# Replacements in a minibinder against a thioesterase superfamily protein

The target was a thioesterase superfamily protein from Alphaproteobacteria.

Target sequence: MTDDLLEETLLPVPDGYEQMNWSRGFGRQIGPLYERQGEGQAYSRAFRVEEHHTNGMGNCHGGMLMAFADTAFGHAVTVAHHRYWVTVRLLTDFVSAAHLGDWVEGSAEITGEEDGFITVSGKIWVGERTVMTGSGVFKALGERP

Starting binder sequence: MSDTEIIIRNENGKVLDRVDESEVAGIRVERADYLDESRVVLFVALKDAPTKPYIIGPSKKAQ

Here is the predicted structure of the unmutated complex.
């Protein structure tokens, strides 16, 4: 049985977003995730809150939001430098809830760089509502192919 | 509009940013370590925007 048959009832993906092809690891387990490239280094990542993301009471689990923040904010390093990276610090403030069915978006911008250390300032939102604010310190490693 | 501005500089005096004092909720300086490397990071918490972190210098040990 193919995933296409099981996914016929999914809500529409907003314009410009493409599903990320994460075939392994934690990214596969927390997906599907989506990404949209903007002008220059602008980007966003996103996901639809589905049942497996929730705390069982209709709200996206705080741990899922942190997992999403890690990849959404760290992607600023990939966009700017095309390098692998690891998280050194991730600071988050939960501002409001994301609910079952919400289209959750996230992005970050680089605020500083020094010898592979990269700092970012990030935000996660649903429409006009801020869900999370955060900041990160990443260490860029080897170049991506 | 506030007449007071906080100027963010690294250890060499280079201006990294300028922030209206009235927008600042707090400021922290912390060390970020990865293996045997470290950097000193200034976190500027803002009232109505995400915290902005700045690399203000290497530690004396790292440099």
């Amino acid at each position: 049985m193919t995933d296409d048959l099981l996914e016929e009832t999914l809500l529409p993906v907003p314009d410009g977003y493409e599903q990320m092809n994460w075939s392994r690891g934690f990214g596969r387990q927390i997906g599907p995730l989506y990404e949209r490239q903007g002008e220059g280094q602008a980007y966003s990542r996103a996901f639809r809150v589905e049942e497996h993301h929730t705390n069982g009471m209709g709200n996206c689990h705080g741990g899922m939001l942190m997992a999403f923040a890690d990849t959404a904010f760290g992607h600023a390093v990939t966009v700017a430098h095309h390098r692998y990276w690891v998280t050194v610090r991730l600071l988050t403030d939960f501002v409001s809830a994301a609910h079952l069915g919400d289209w959750v978006e996230g992005s970050a911008e680089i605020t500083g760089e020094e010898d592979g250390f990269i700092t970012v300032s990030g935000k996660i939102w649903v429409g006009e509502r801020t869900v999370m604010t955060g900041s990160g310190v990443f260490k860029a490693l080897g170049e991506r192919p | 509009m506030s007449d007071t501005e906080i100027i963010i500089r690294n250890e060499n005096g280079k201006v990294l940013d300028r922030v209206d004092e009235s927008e600042v909720a707090g400021i922290r300086v912390e060390r970020a370590d990865y293996l045997d490397e470290s950097r000193v990071v200034l976190f500027v918490a803002l009232k109505d925007a995400p915290t902005k972190p700045y690399i203000i210098g290497p530690s004396k040990k790292a440099q």

All structures and outcomes here were computed from a model, so they are plausible but unmeasured.

## Ser38 to Leu and Val41 to Thr

When it came to the binder's Ser38 to Leu and Val41 to Thr, predicted binding stayed about where it was. Both sat on the fourth strand, Ser38 grazing the target's Phe117 and Val41 its Thr119 and Val137, and neither replacement kept a lasting contact. Nearby gains and losses, including new contacts for binder Leu35 and a lost backbone hydrogen bond from binder Arg31, may have cancelled out. The starting design was kept.

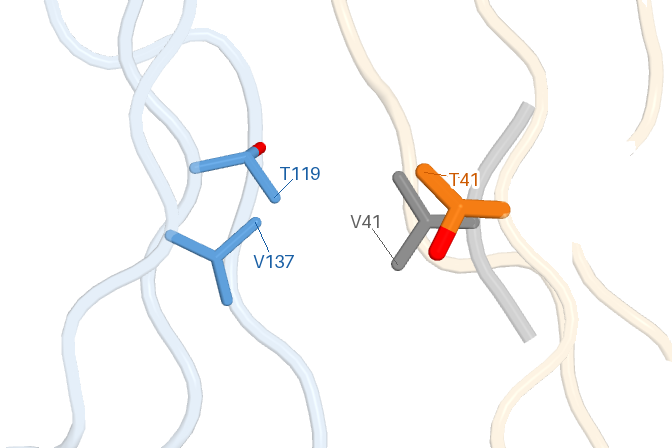
Val41 to Thr beside target Thr119 and Val137, with the old side chain gray, the new one orange and target residues blue. Here and below, any dashes link polar atoms that lie close in one sampled model; a bond that most other predictions lack is treated as absent in the text.

## Glu37 to Asn and Phe43 to Val

Predicted binding after Glu37 to Asn and Phe43 to Val deteriorated. Asn37 still lay against the target's Phe117, but a neutral amide could not keep the salt bridge to its Lys139. Further along the fourth strand, the short valine no longer reached target Leu91. Either loss could have been responsible, and neither replacement was retained.

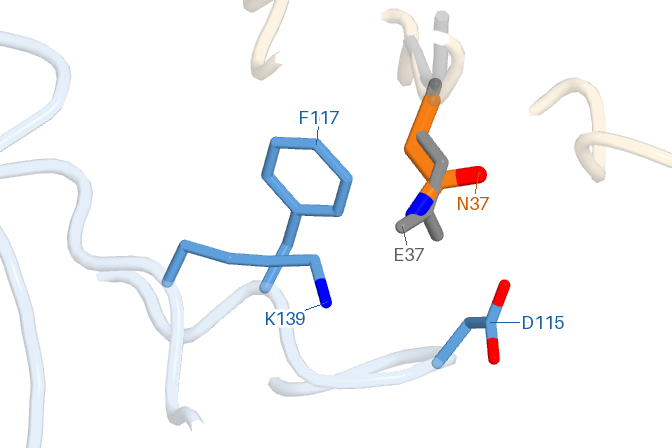
Glu37 to Asn with target Asp115, Phe117 and Lys139.

## Phe43 to Tyr and Ala49 to Gly

Phe43 to Tyr with Ala49 to Gly gave what was predicted to be a better binder. Tyrosine kept the ring against target Leu91 and added a hydrogen bond to target Arg89. Binder position 49, in a loop, made no lasting contact before or after, so the new bond seemed the likelier cause, although glycine could have altered the loop's flexibility. This candidate became the best design so far.

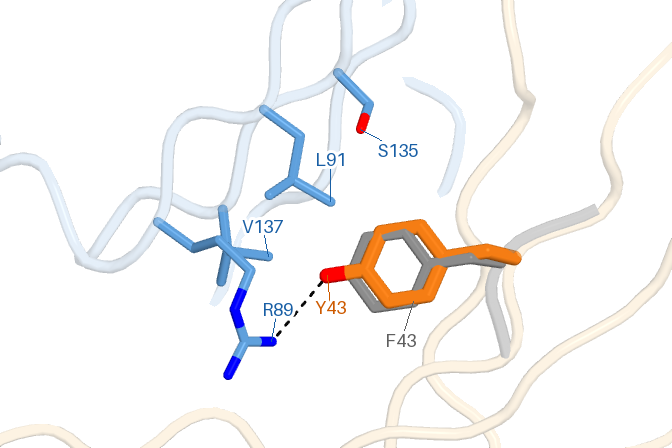
Phe43 to Tyr among target Arg89, Leu91, Ser135 and Val137.

## Glu37 to Leu and Arg39 to Tyr

With Glu37 to Leu and Arg39 to Tyr, modelled binding got far worse. The binder gave up its salt bridges from Glu37 to target Lys139 and from Arg39 to target Asp115. Tyr39 spread over the target's Val88, Phe117 and Val137, while on the neighbouring binder strand Ala32 left Val137 and Arg31 lost its backbone hydrogen bond to target Arg89. The bulky ring may have crowded that strand. The pair was dropped.

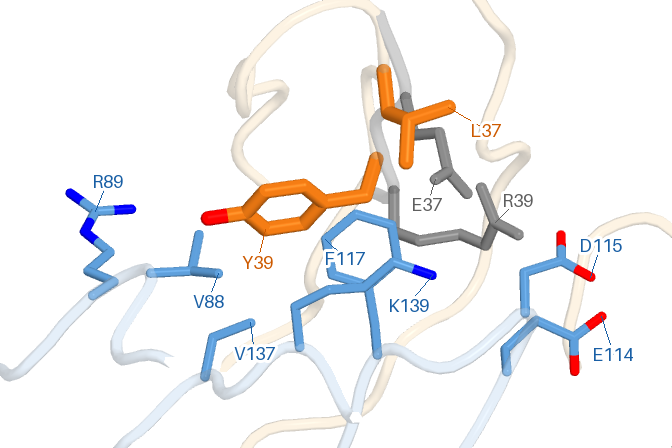
Arg39 to Tyr and Glu37 to Leu near target Val88, Asp115, Phe117, Val137 and Lys139.

## Ala32 to Val and Tyr34 to Phe

Computed binding after Ala32 to Val and Tyr34 to Phe improved. Both third-strand positions kept their target partners: Val137 for position 32, and Val86, Val88, Phe117 and Lys139 for the ring. The contacts therefore did not explain the gain, though greasier side chains plausibly suited this largely nonpolar patch. Both replacements were carried forward.

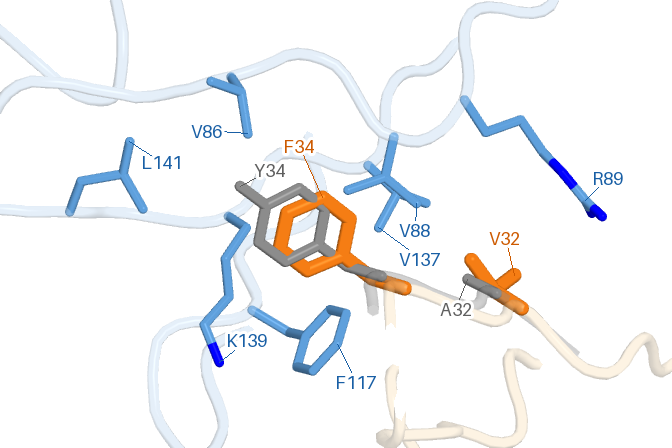
Tyr34 to Phe and Ala32 to Val near target Val86, Val88, Phe117, Val137 and Lys139.

## Tyr43 to Phe, Pro50 to Arg and Lys52 to Ala

Tyr43 to Phe, Pro50 to Arg and Lys52 to Ala together were predicted to make a worse binder. Removing the hydroxyl cost the hydrogen bond to target Arg89. The loop proline had rested on the target's Gly122 and Thr133, whereas arginine only brushed Thr133, and binder position 52 remained marginal. A new backbone hydrogen bond from binder Gly49 to Thr133 apparently did not compensate, and the candidate was set aside.

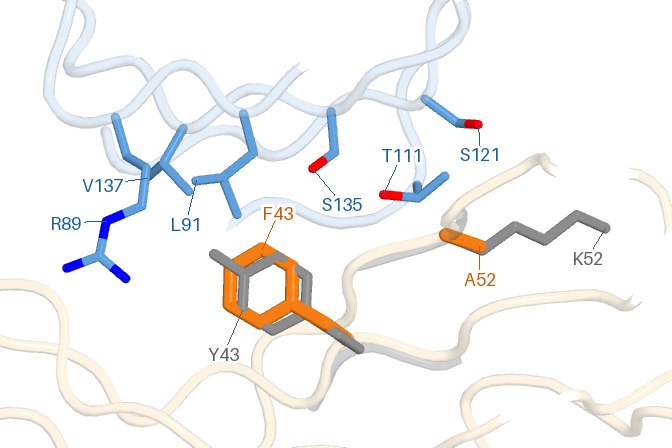
Tyr43 to Phe and Lys52 to Ala near target Arg89, Leu91, Thr111 and Ser121.

## Pro53 to Ile and Ile55 to Met

As for Pro53 to Ile and Ile55 to Met, predicted binding got far worse, and the binder could no longer be placed reliably. On its fifth strand, Pro53 had made backbone hydrogen bonds with the target's Thr111 and Thr119 while nestling against Val120, Ser121 and Ser135 there. Losing that compact, rigid ring may have unsettled the strand, but the methionine could also have contributed. Neither was kept.

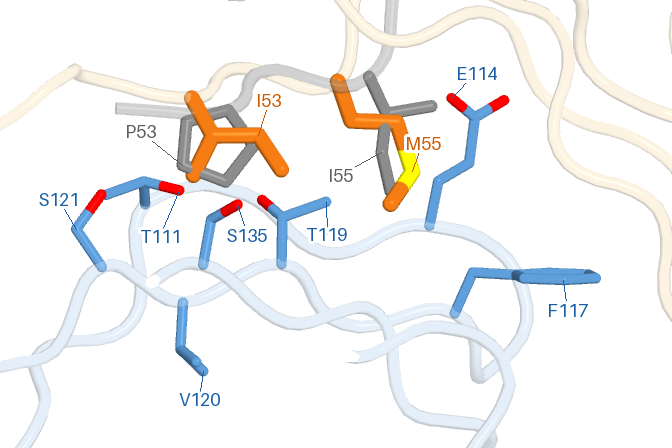
Pro53 to Ile and Ile55 to Met with target Thr111, Glu114, Phe117, Thr119 and Ser121.

## Ile55 to Trp and Ser59 to Tyr

Expected binding after Ile55 to Trp and Ser59 to Tyr deteriorated sharply. Tryptophan retained the target's Glu114 and Phe117 but lost its Glu113 and Thr119, suggesting that the indole was too large to settle where isoleucine had. In the binder's loop, Tyr59 found no stable partner, and elsewhere its Glu37 lost the salt bridge to target Lys139. The best design so far stood.

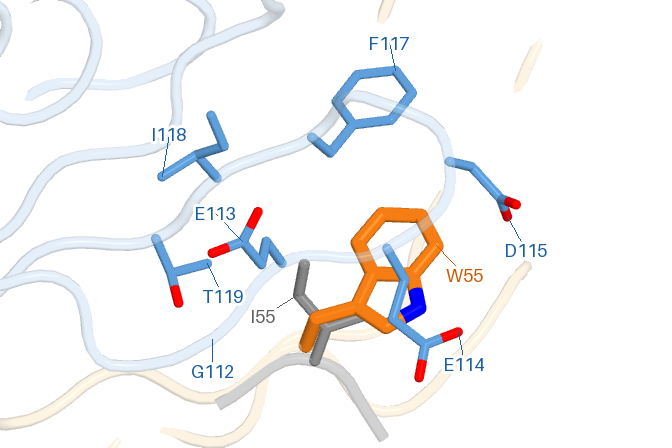
Ile55 to Trp near target Glu113, Glu114, Phe117 and Thr119.

## Val32 to Asn, Tyr43 to Asn and Ser59 to Asn

Changing Val32, Tyr43 and Ser59 all to Asn gave a far worse binder in the model. Asn32 still touched target Val137, but now set a polar amide against a hydrocarbon. Asn43 lost the target's Arg89 and Leu91, probably for lack of reach, and merely skimmed its Ser135. Asn59 traded a faint contact with target Glu114 for one with Asp115. All three were discarded.

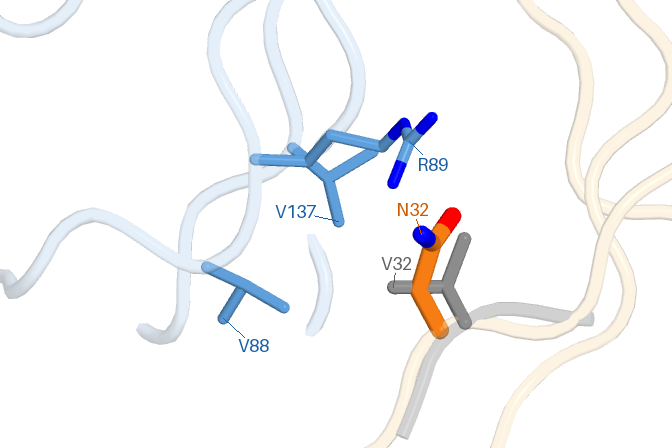
Val32 to Asn beside target Val88, Arg89 and Val137.

## Glu37 to Arg and Tyr43 to Leu

When it came to Glu37 to Arg and Tyr43 to Leu, computed binding got much worse. Arg37 found a salt bridge with target Asp115, but also put a positive charge near target Lys139, the glutamate's former partner. Leu43 could not hydrogen bond to target Arg89 and hardly reached Leu91. Repulsion and lost contacts presumably outweighed the new bridge, and the candidate went no further.

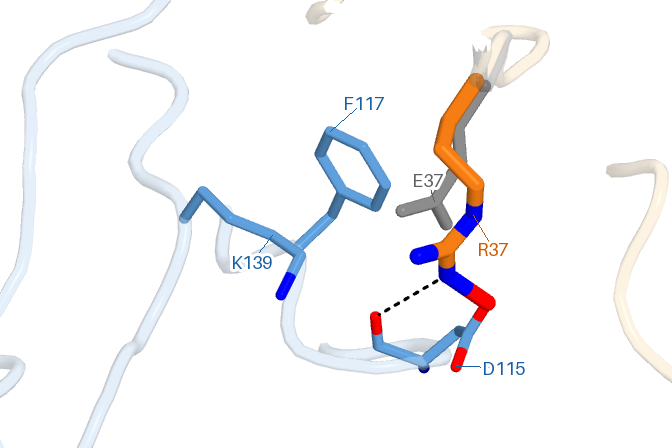
Glu37 to Arg with target Asp115, Phe117 and Lys139.

## Glu30 to Asp, Arg39 to Ile and Ile55 to Pro

Predicted binding after Glu30 to Asp, Arg39 to Ile and Ile55 to Pro improved. The shorter Asp30 preserved the third strand's salt bridge to target Arg89. Ile39 gave up the bridge to target Asp115, which thus seemed dispensable, and lay against the target's Glu114 and Phe117.

Pro55 exchanged target Phe117 for Gly112 while keeping Glu113, Glu114 and Thr119, and binder Tyr54 now met target Thr111. Proline may have held the fifth strand in a favourable shape, though its effect was not isolated. Despite binder Arg28 approaching the like-charged Arg89, this became the best design so far.

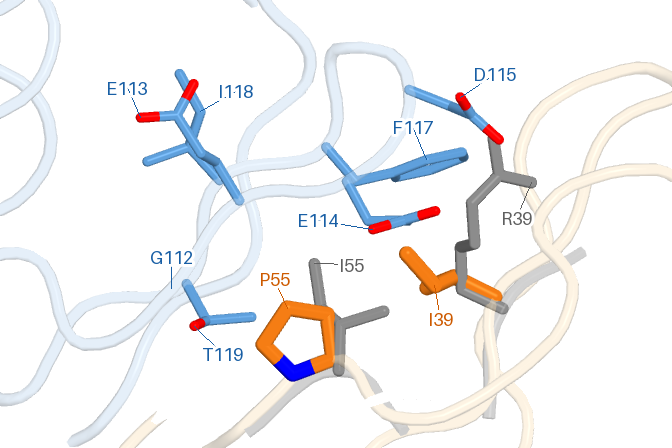
Ile55 to Pro and Arg39 to Ile near target Gly112, Glu113, Glu114, Asp115, Phe117 and Thr119.

## Tyr43 to Gln and Ser59 to Tyr

Tyr43 to Gln with Ser59 to Tyr was expected to yield a worse binder. Glutamine hydrogen bonded to the target's Ser135 but abandoned its Arg89 and Leu91, while binder position 59 stayed out of steady contact. A polar link alone was apparently no substitute for tyrosine's ring and hydroxyl together. Neither replacement was adopted.

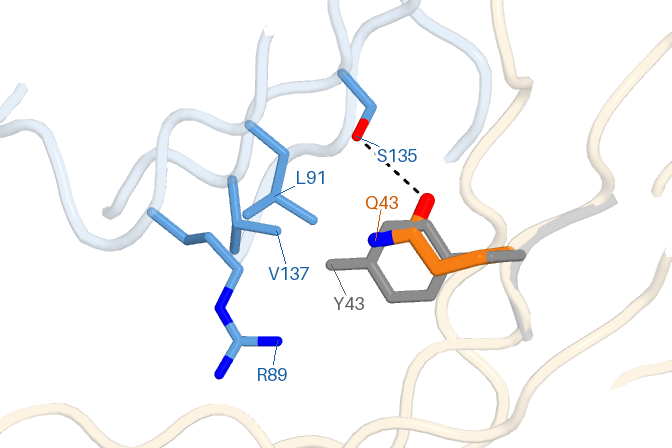
Tyr43 to Gln among target Arg89, Leu91, Ser135 and Val137.

## Val32 to Asp, Tyr43 to Asp and Pro50 to Tyr

With Val32 to Asp, Tyr43 to Asp and Pro50 to Tyr, modelled binding got far worse. Both new aspartates formed salt bridges with target Arg89, but that arginine lost its bridge to binder Asp30 and its backbone hydrogen bond with binder Arg31. Nonpolar contacts with the target's Val137 and Leu91 went too, and Tyr50 swapped target Gly122 for Lys123. The added acids seemed to compete for one partner at the expense of packing. The candidate was dropped.

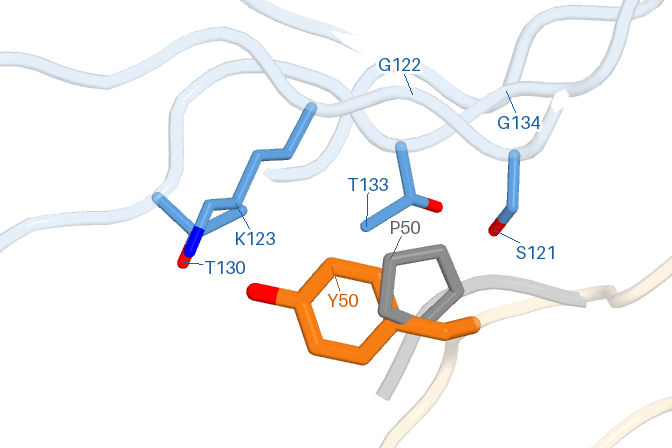
Pro50 to Tyr near target Gly122, Lys123 and Thr133.

## Tyr54 to Glu and Pro55 to His

Computed binding after Tyr54 to Glu and Pro55 to His deteriorated greatly. Tyr54 had leaned on target Thr111, and Pro55 on the target's Gly112 to Glu114 stretch and Thr119. No trustworthy arrangement of the complex emerged, so new contacts could not be read, and a disrupted fifth strand was only a guess. The best design so far was unchanged.

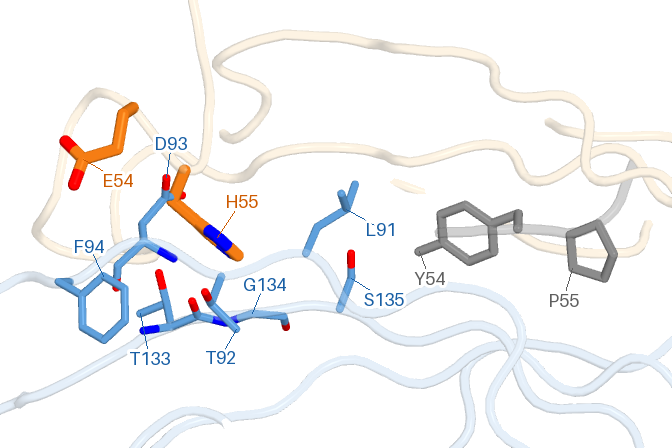
Pro55 to His and Tyr54 to Glu laid onto the earlier design's pose, with target residues including Leu91, Asp93, Thr133 and Ser135.

## Pro53 to Thr and Pro55 to His

Pro53 to Thr with Pro55 to His made a far poorer binder by prediction. The model again could not settle on a placement. Both fifth-strand prolines, which had fitted around target Thr119, were gone, and more flexible polar residues may have been unable to reproduce that fit. The prolines were retained.

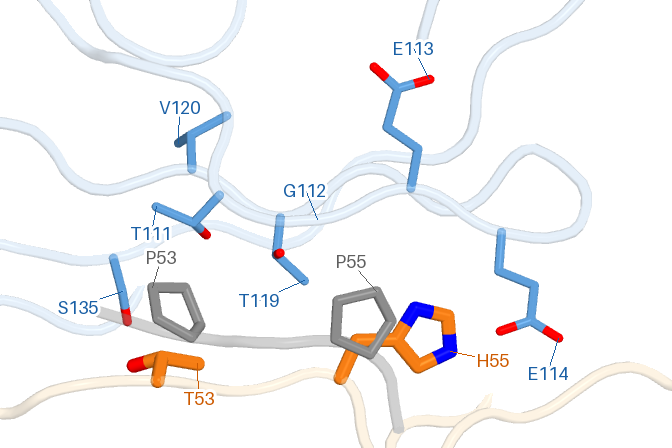
Pro53 to Thr and Pro55 to His near target Thr111, Gly112, Glu114 and Thr119.

## Val32 to Ala and Lys52 to Arg

As for Val32 to Ala and Lys52 to Arg, predicted binding stayed roughly level. Alanine only grazed the target's Arg89 and Val137, where valine had sat snugly. Arg52, unlike the marginal lysine, formed a salt bridge with target Glu109 and rested against Thr111. A gain on one strand may have offset a loss on another, and neither replacement was carried forward.

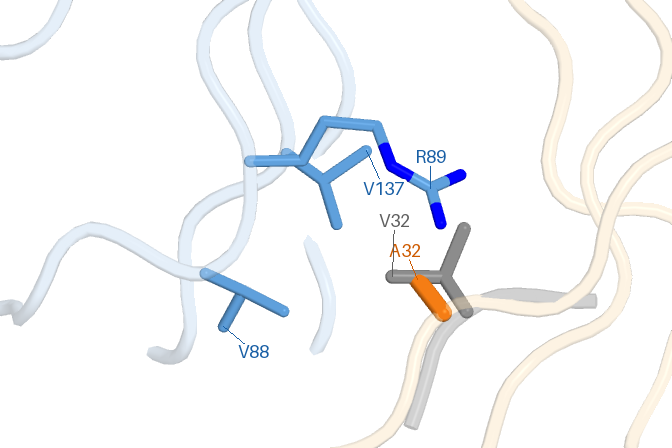
Val32 to Ala beside target Val88, Arg89 and Val137.

## Phe34 to Tyr and Pro55 to Leu

Modelled binding after Phe34 to Tyr and Pro55 to Leu deteriorated. Tyr34 kept the same partners and Leu55 even added target Phe117, although binder Ile39 lost target Glu114. These contacts explained little. The cost might have come from returning a hydroxyl to a nonpolar patch or from giving up proline's rigidity. The pair was set aside.

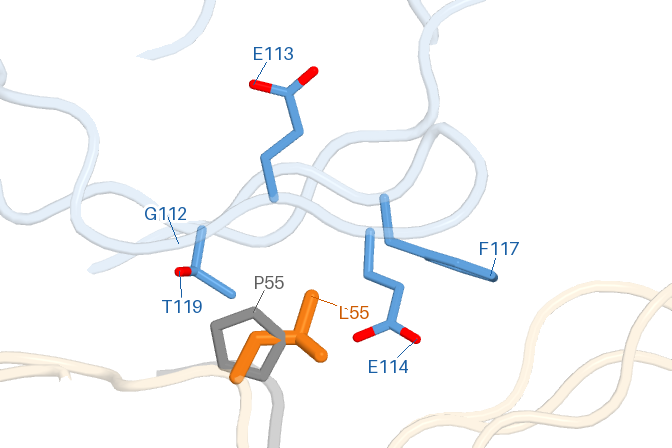
Pro55 to Leu with target Gly112, Glu113, Glu114, Phe117 and Thr119.

## Asp33 to Glu and Gly57 to Pro

Asp33 to Glu with Gly57 to Pro was predicted to give a worse binder. On the third strand, either acid only brushed target Val88, while the loop proline lost glycine's faint contact with target Glu114. Such small changes did not account for the result, though proline may have restricted a loop that needed freedom. Neither was kept.

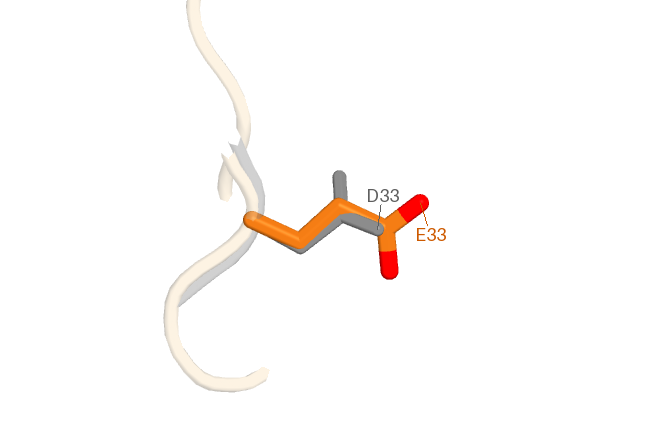
Asp33 to Glu, with no target residue close enough to be drawn.

## The final design

The best design overall combined Glu30 to Asp, Ala32 to Val, Tyr34 to Phe, Arg39 to Ile, Phe43 to Tyr, Ala49 to Gly and Ile55 to Pro. It was predicted to bind far better than the start, with a confidently modelled interface.

Final binder sequence: MSDTEIIIRNENGKVLDRVDESEVAGIRVDRVDFLDESIVVLYVALKDGPTKPYPIGPSKKAQ

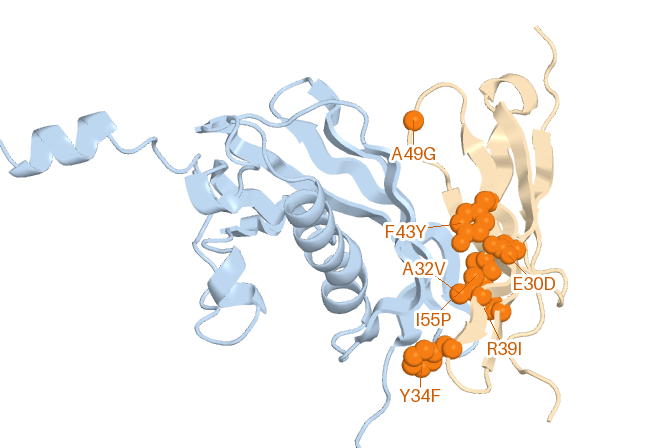
The whole final complex, with the target pale blue, the binder pale orange and side chains that differ from the start as orange spheres.

## What this target wanted from a binder

Because replacements always came in groups, preferences at single positions remained inferences. The predictions favored nonpolar side chains over the target's Val86, Val88, Phe117 and Val137, supplied by the binder's Val32, Phe34 and Ile39. They favored acids at binder positions 30 and 37, facing target Arg89 and Lys139, and tyrosine at 43, which both covered target Leu91 and hydrogen bonded to Arg89. Compact prolines suited binder positions 50, 53 and 55, and backbone hydrogen bonds at 31, 51 and 53 tied the binder to the target's strands.

The predictions disfavored every candidate that replaced the binder's Tyr43, Glu37 or one of those prolines, put a polar residue at 32, or placed a large ring at 39 or 55. Above all, they argued against buying new salt bridges at the price of established ones and of nonpolar packing.